# Design review: a nanobody against an RNA-binding S4 domain protein

The starting design was a nanobody that sat across strands and loops of its target, an RNA-binding S4 domain protein from the Terrabacteria group. All structures and binding effects here were predicted by a model, and experiments might show otherwise.

Target sequence: MSQNLDNSSNRSFIKLDQFLKWQGLVQTGGEAKLRIKAGEILVNGEVETRRGRKLVSGDIVTVANLAYKVELN

Starting nanobody: EVQLVESGGGLVQPGRSLTLSCAASGFTVSTYLMGWYRQAPGKQRELVAAIKIGQTVAADSVKGRFTISRDNAKNSIYLQMNSLRPEDTALYYCARINSRRGGVSIVWGQGTQVTVSS

Numbering runs sequentially along each chain, without an antibody scheme, and residues belong to the nanobody unless marked as the target's.

In CDR3, Asn98 and Ser99 hydrogen-bonded to the target's Ala64–Asn65 loop, while Gly102 and Val104 lay along target residues Gly39 to Leu42. Leu33 of CDR1 and Lys52 of CDR2 also met target Asn65. Leu47 and Val57 rested on target Ile60, and Tyr37 on target Gly45. Target Lys69 formed a hydrogen bond with the Ala58 backbone and a salt bridge with Asp60, with the like-charged Lys63 nearby.

Each variant was built on and compared with the incumbent, the best design up to that point.

## 1. Position 52

With histidine in place of Lys52, predicted affinity rose sharply. The lysine had hydrogen-bonded to the backbone of target Asn65, whereas the histidine packed against that residue, and Leu47 gained contact with target Gly45. Packing against the target loop may have been worth more than a hydrogen bond from a long, flexible side chain. This variant became the incumbent.

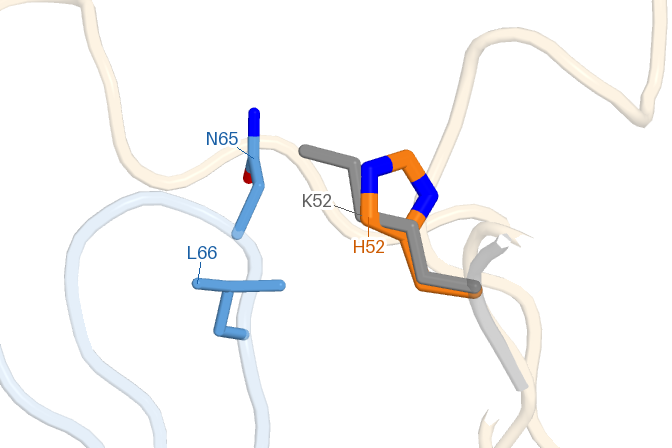
Histidine (orange) in place of Lys52 (gray), with target Asn65 and Leu66 in blue. These views use one predicted model apiece and draw its polar contacts as dashes; the discussion ignores those that don't recur across predictions.

## 2. Positions 58, 98 and 100

Tyrosine in place of Ala58, with threonines in place of Asn98 and Arg100, came out far behind in the prediction. Position 58 kept its backbone bond to target Lys69, and position 100 stayed peripheral. Thr98 lacked the asparagine's hydrogen bond to target Asn65, and Ser99 lost its side-chain bonds to the same loop. New contacts from Leu33, His52 and Ser99 apparently did not compensate, though no single mutation could be blamed.

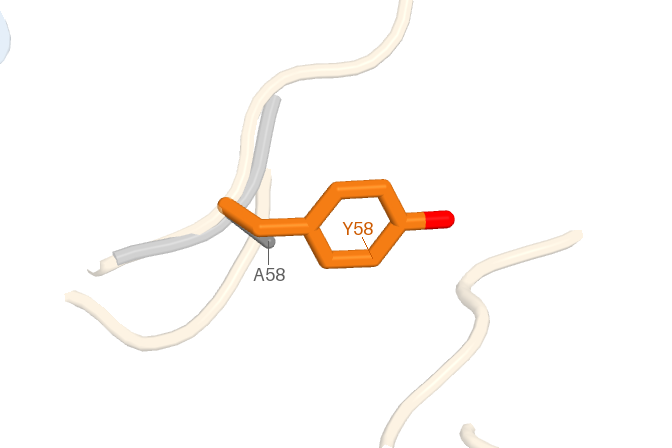
Tyrosine in place of Ala58.

## 3. Position 103

Leucine in place of Gly103 ranked lower. The glycine had grazed target Ala38, Gly39 and Glu40; the leucine found no lasting contact, and Asn98 lost its hydrogen bond to target Asn65. Glycine allows backbone shapes that other residues resist, so CDR3 may have needed it to settle against the target.

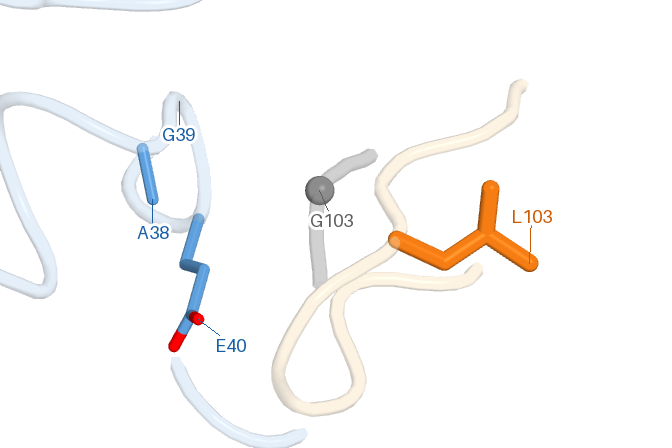
Leucine in place of Gly103, with target Ala38, Gly39 and Glu40.

## 4. Position 58

With tryptophan in place of Ala58, predicted affinity fell steeply. The backbone hydrogen bond to target Lys69 survived, so the contacts did not explain the loss. One possibility is that a large, rigid ring was hard to accommodate where the backbone lay against a target strand.

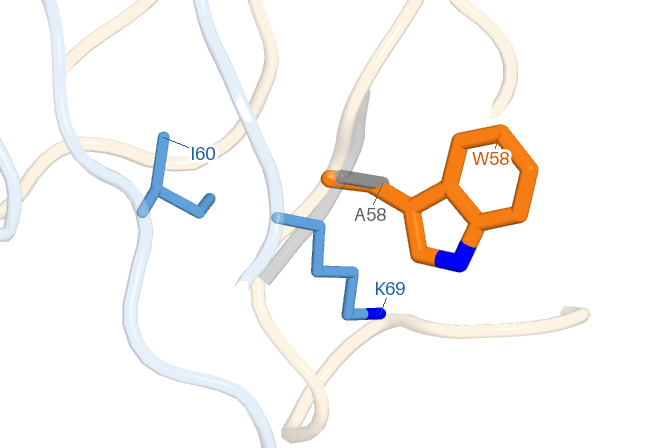
Tryptophan in place of Ala58, with target Ile60 and Lys69.

## 5. Positions 58 and 100

Methionine in place of Ala58 and serine in place of Arg100 ranked about level with the incumbent, which was retained. Met58 preserved the backbone bond to target Lys69, and Ser100, like the arginine, only brushed the target. Size alone therefore seemed not to be the difficulty at 58, where a flexible chain might bend away as a ring could not.

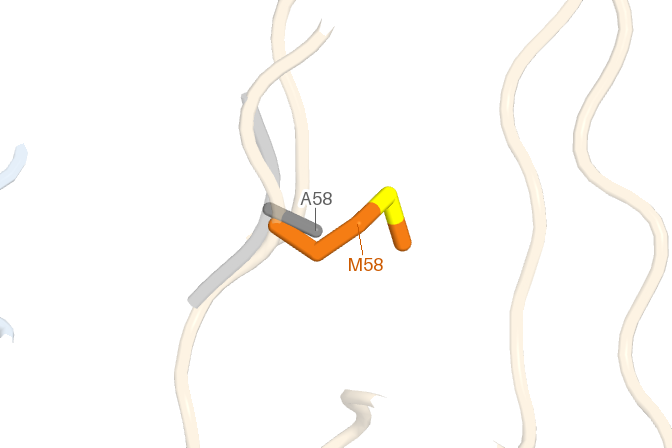
Methionine in place of Ala58.

## 6. Positions 99 and 105

Threonine in place of Ser99 and aspartate in place of Ser105 came out ahead in the prediction. Thr99 kept the serine's hydrogen bonds to target Ala64 and Asn65, and neither residue at 105 held a steady contact. The contacts thus left the gain unexplained: threonine's branched side chain may have steadied the loop, or the added charge may have helped indirectly. Both mutations joined His52 in the incumbent.

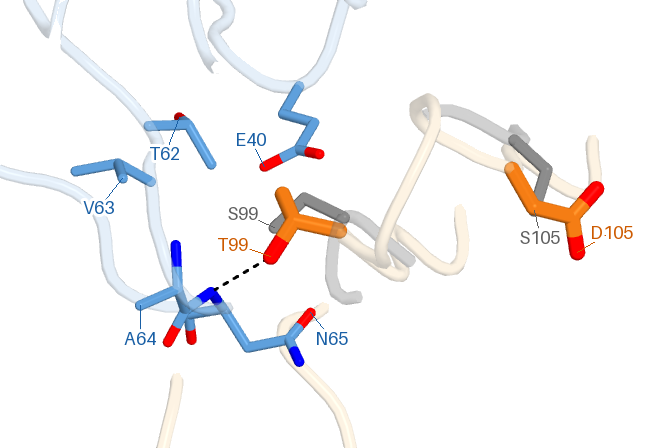
Threonine in place of Ser99 and aspartate in place of Ser105, with target Glu40 and Thr62 to Asn65.

## 7. Positions 56 and 98

Alanine in place of Thr56 and threonine in place of Asn98 left predicted affinity essentially unchanged, and neither was kept. Position 56 had no stable contact before or after. Thr98 gave up the hydrogen bond to target Asn65 for a glancing touch, which suggested that this bond was dispensable.

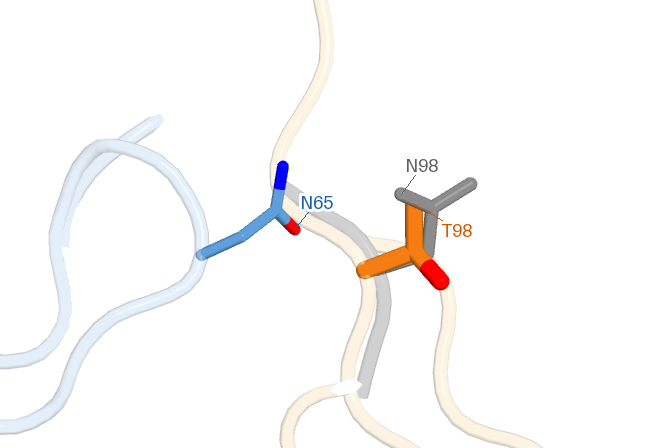
Threonine in place of Asn98, with target Asn65.

## 8. Position 52

Lysine in place of His52 was inferior by the score. The histidine, which in this incumbent lay against target Leu66, gave way to a lysine hydrogen-bonded to the backbone of target Asn65. This reversal agreed with variant 1, again suggesting that packing served better here than that bond.

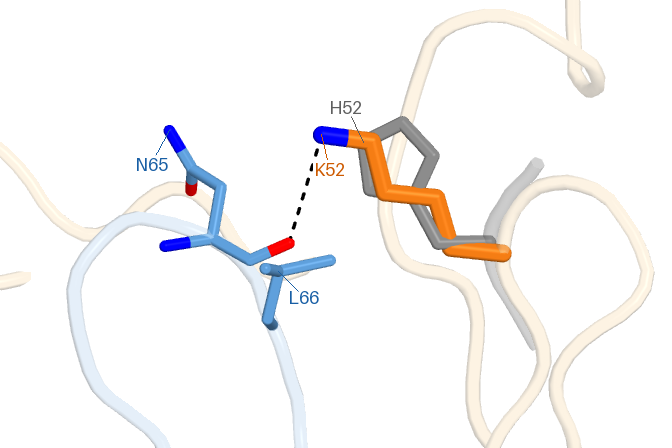
Lysine in place of His52, with target Asn65 and Leu66.

## 9. Positions 33, 103 and 104

Serine in place of Leu33, aspartate in place of Gly103 and arginine in place of Val104 ranked far lower. Leu33 had packed against target Asn65, and Val104 against target Glu40 and Leu42. The variant could not be placed reliably on the target, so its contacts were unknown. Losing either hydrophobic side chain, or the flexible glycine, could have contributed.

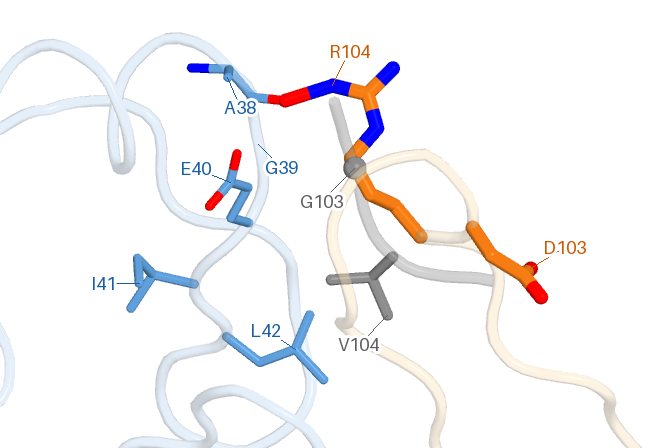
Arginine in place of Val104 and aspartate in place of Gly103, with target Ala38 to Leu42.

## 10. Positions 58 and 98

With tyrosine in place of Ala58 and alanine in place of Asn98, predicted affinity was much lower. Both positions disengaged, losing their respective hydrogen bonds to target Lys69 and Asn65, although Leu33 picked up target Ala67. The result fitted a poor tolerance for aromatic rings at 58, but the alanine's share could not be separated.

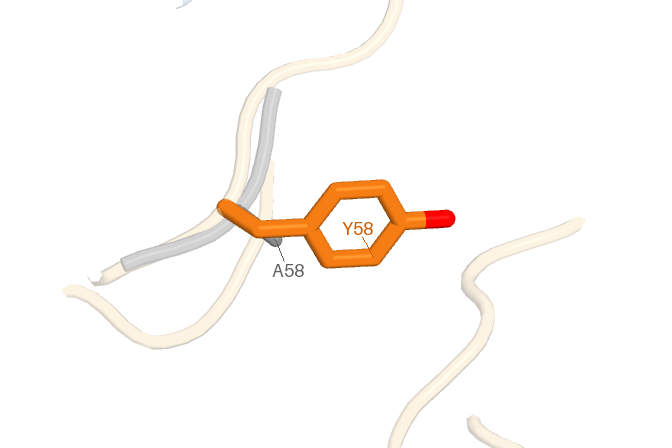
Tyrosine in place of Ala58, with the old nanobody laid onto the new pose.

## 11. Positions 100 and 104

Histidine in place of Arg100 and serine in place of Val104 came out about even in the prediction, so the incumbent stood. Position 100 still only skimmed target Glu40. Ser104 exchanged the valine's packing against target Glu40 and Leu42 for hydrogen bonds to the backbone of target Gly39, while Thr99 reached target Leu42. These gains may have offset the lost packing.

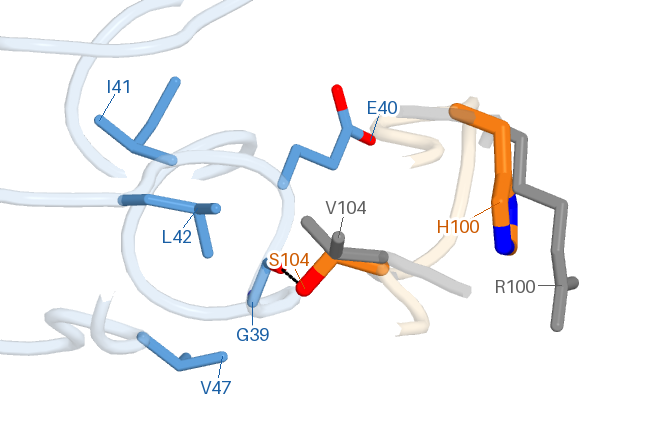
Serine in place of Val104 and histidine in place of Arg100, with target Gly39 to Leu42 and Val47.

## 12. Positions 99 and 104

Valine in place of Thr99 and isoleucine in place of Val104 were far inferior by the score. Valine resembles threonine in shape but has no hydroxyl, and the side-chain hydrogen bonds to target Ala64 and Asn65 disappeared, leaving a backbone bond and packing. Asn98 also lost its bond to target Asn65. Because Ile104 added contacts with target Gly39 and Ile41, the missing hydroxyl seemed the likelier cause.

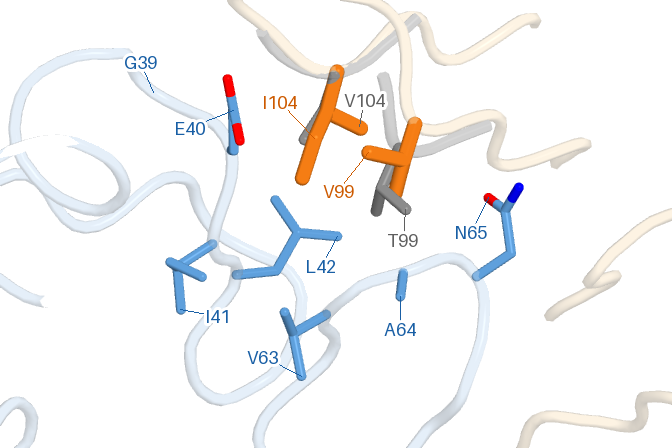
Valine in place of Thr99 and isoleucine in place of Val104, with target Gly39 to Leu42 and Val63 to Asn65.

## 13. Positions 55, 58 and 101

With isoleucine in place of Gln55, tyrosine in place of Ala58 and serine in place of Arg101, predicted affinity fell. The contacts offered no explanation: position 55 remained unengaged, 58 kept its backbone bond to target Lys69, and 101 stayed at the fringe of target Glu40. An aromatic residue at 58 again accompanied a loss, without being isolated as its cause.

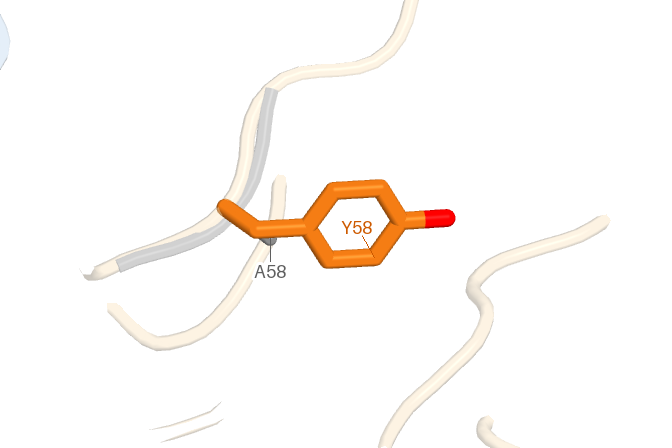
Tyrosine in place of Ala58.

## 14. Positions 55, 98 and 99

Asparagine in place of Gln55, threonine in place of Asn98 and serine in place of Thr99 came out behind in the prediction. Position 55 still had no firm contact. Ser99 kept bonds to the backbone of target Ala64 and Asn65 and packed against the former, but the side chains at both 98 and 99 stopped bonding to the target Asn65 side chain. That thinner network may have accounted for the decline.

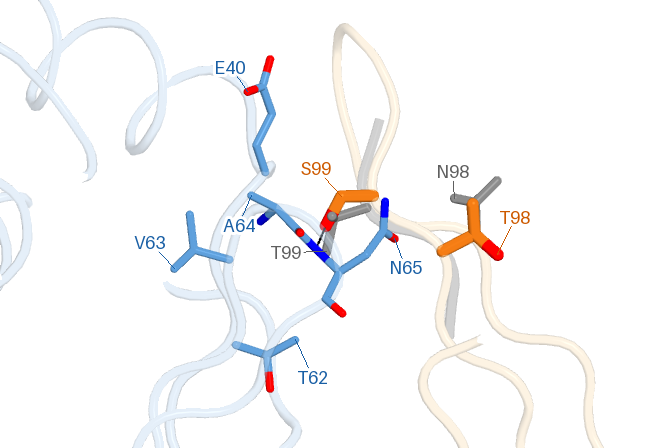
Serine in place of Thr99 and threonine in place of Asn98, with target Glu40 and Thr62 to Asn65.

## 15. Position 56

Alanine in place of Thr56 made no appreciable difference to predicted affinity and was not adopted. Neither side chain engaged the target consistently. Leu33 gained contact with target Thr62 and Leu47 with target Asn44, showing that extra contacts in a model need not improve its rank.

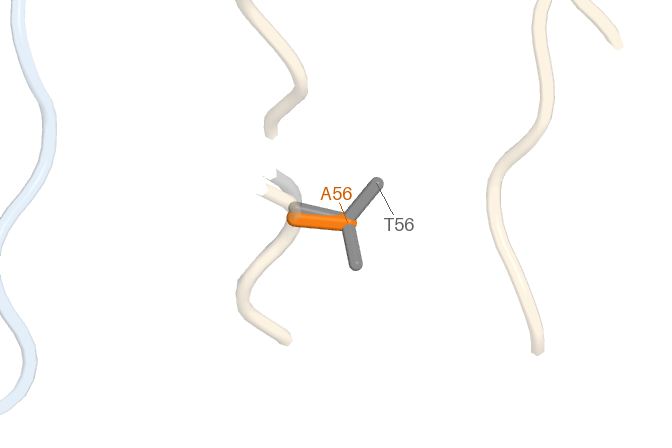
Alanine in place of Thr56.

## 16. Positions 55 and 99

Threonine in place of Gln55 and serine in place of Thr99 ranked lower. Position 55 stayed out of steady contact, and Ser99 reproduced the hydrogen bonds to target Ala64 and Asn65, so no lost contact explained the result. Together with variants 6 and 14, it suggested a preference for threonine over serine, although each comparison included other mutations.

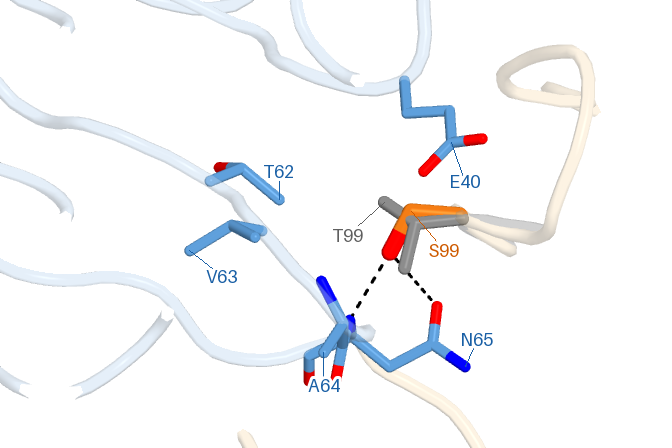
Serine in place of Thr99, with target Glu40 and Thr62 to Asn65.

## 17. Positions 99 and 104

With asparagine in place of Thr99 and leucine in place of Val104, predicted affinity fell sharply. Asn99 formed a different network, reaching the backbone of target Glu40 and Thr62 but losing threonine's side-chain bond to the side chain of target Asn65. Leu104 kept contact with target Leu42 and lost target Glu40. Either longer side chain may have fitted poorly, despite the wider reach at 99.

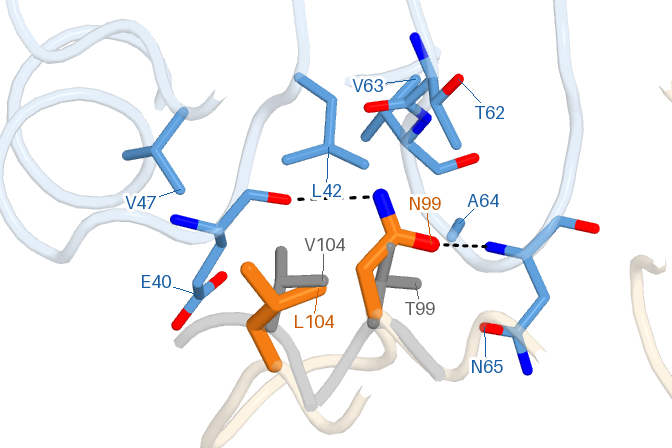
Asparagine in place of Thr99 and leucine in place of Val104, with target Glu40, Leu42 and Thr62 to Asn65.

## 18. Positions 52, 53 and 56

Lysine in place of His52, with alanines in place of Ile53 and Thr56, was superior by the score. This time the lysine packed against target Leu66, as the histidine had, and Leu33 gained target Ala67. Positions 53 and 56 held no steady contact before or after.

Alone, Lys52 had ranked lower and Ala56 level, which pointed to Ala53 or its interplay with them. A smaller neighbor may have let CDR2 settle so that the lysine could pack. All three mutations entered the incumbent.

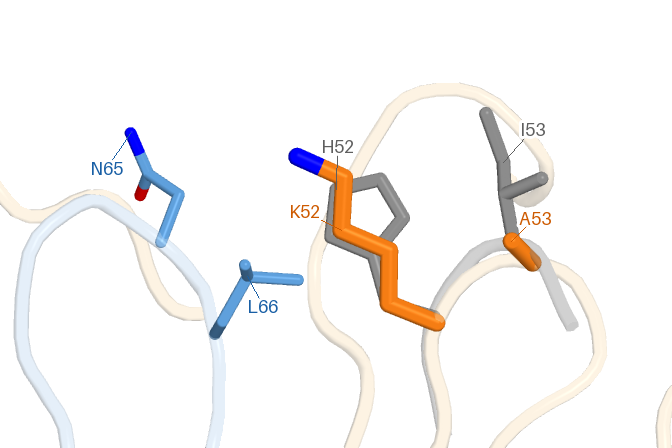
Lysine in place of His52 and alanine in place of Ile53, with target Asn65 and Leu66.

## 19. Positions 58 and 102

Serine in place of Ala58 and glutamate in place of Gly102 came out behind in the prediction. Their backbone bonds to target Lys69 and Glu40 persisted, but Val57 lost contact with target Ala67. That loss, or a new negative charge near target Glu40, may have been responsible.

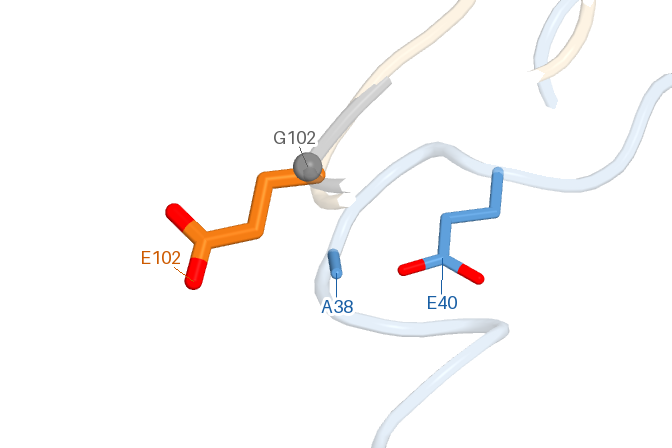
Glutamate in place of Gly102, with target Ala38 and Glu40.

## The final design and what the target wants

Variant 18 was the best overall and ranked far higher than the start. It differed by Ala53, Ala56, Thr99 and Asp105, with position 52 back at lysine.

Final nanobody: EVQLVESGGGLVQPGRSLTLSCAASGFTVSTYLMGWYRQAPGKQRELVAAIKAGQAVAADSVKGRFTISRDNAKNSIYLQMNSLRPEDTALYYCARINTRRGGVDIVWGQGTQVTVSS

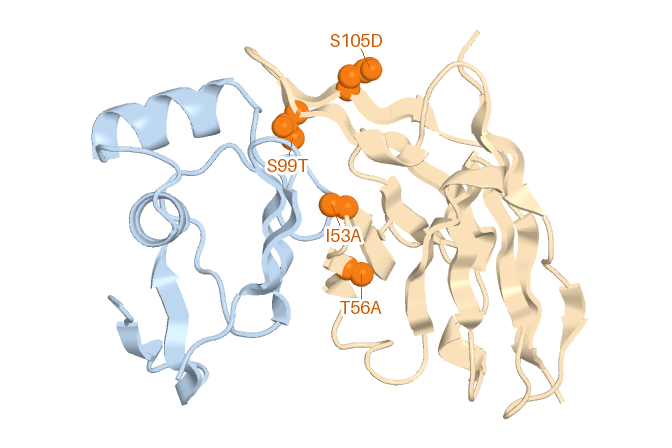
The final complex, with the target pale blue, the nanobody pale orange and side chains that differ from the start as orange spheres.

The predictions favored a small hydroxyl-bearing residue at 99, probably best threonine, bonded to target Ala64 and Asn65. Beside it they favored Leu33 and a residue at 52 that packed against target Asn65 or Leu66: histidine, or lysine when accompanied by Ala53 and Ala56.

Along the target strands, the Ala58 backbone and Asp60 held target Lys69, while Tyr37, Leu47 and Val57 covered target Gly45, Ile60 and Ala67. Of these nanobody positions only 58 was varied, and alanine or methionine suited it. Near target Glu40, the predictions favored glycines at 102 and 103 and a compact residue at 104, either valine for packing or, apparently, serine for hydrogen bonding. Positions 56 and 100 seemed tolerant.

The clearest choices to avoid were an aromatic ring at 58 and leucine at 103. On the weaker evidence of combined mutations, the predictions also disfavored removing the hydroxyl at 99, enlarging 104, and placing acidic side chains next to target Glu40.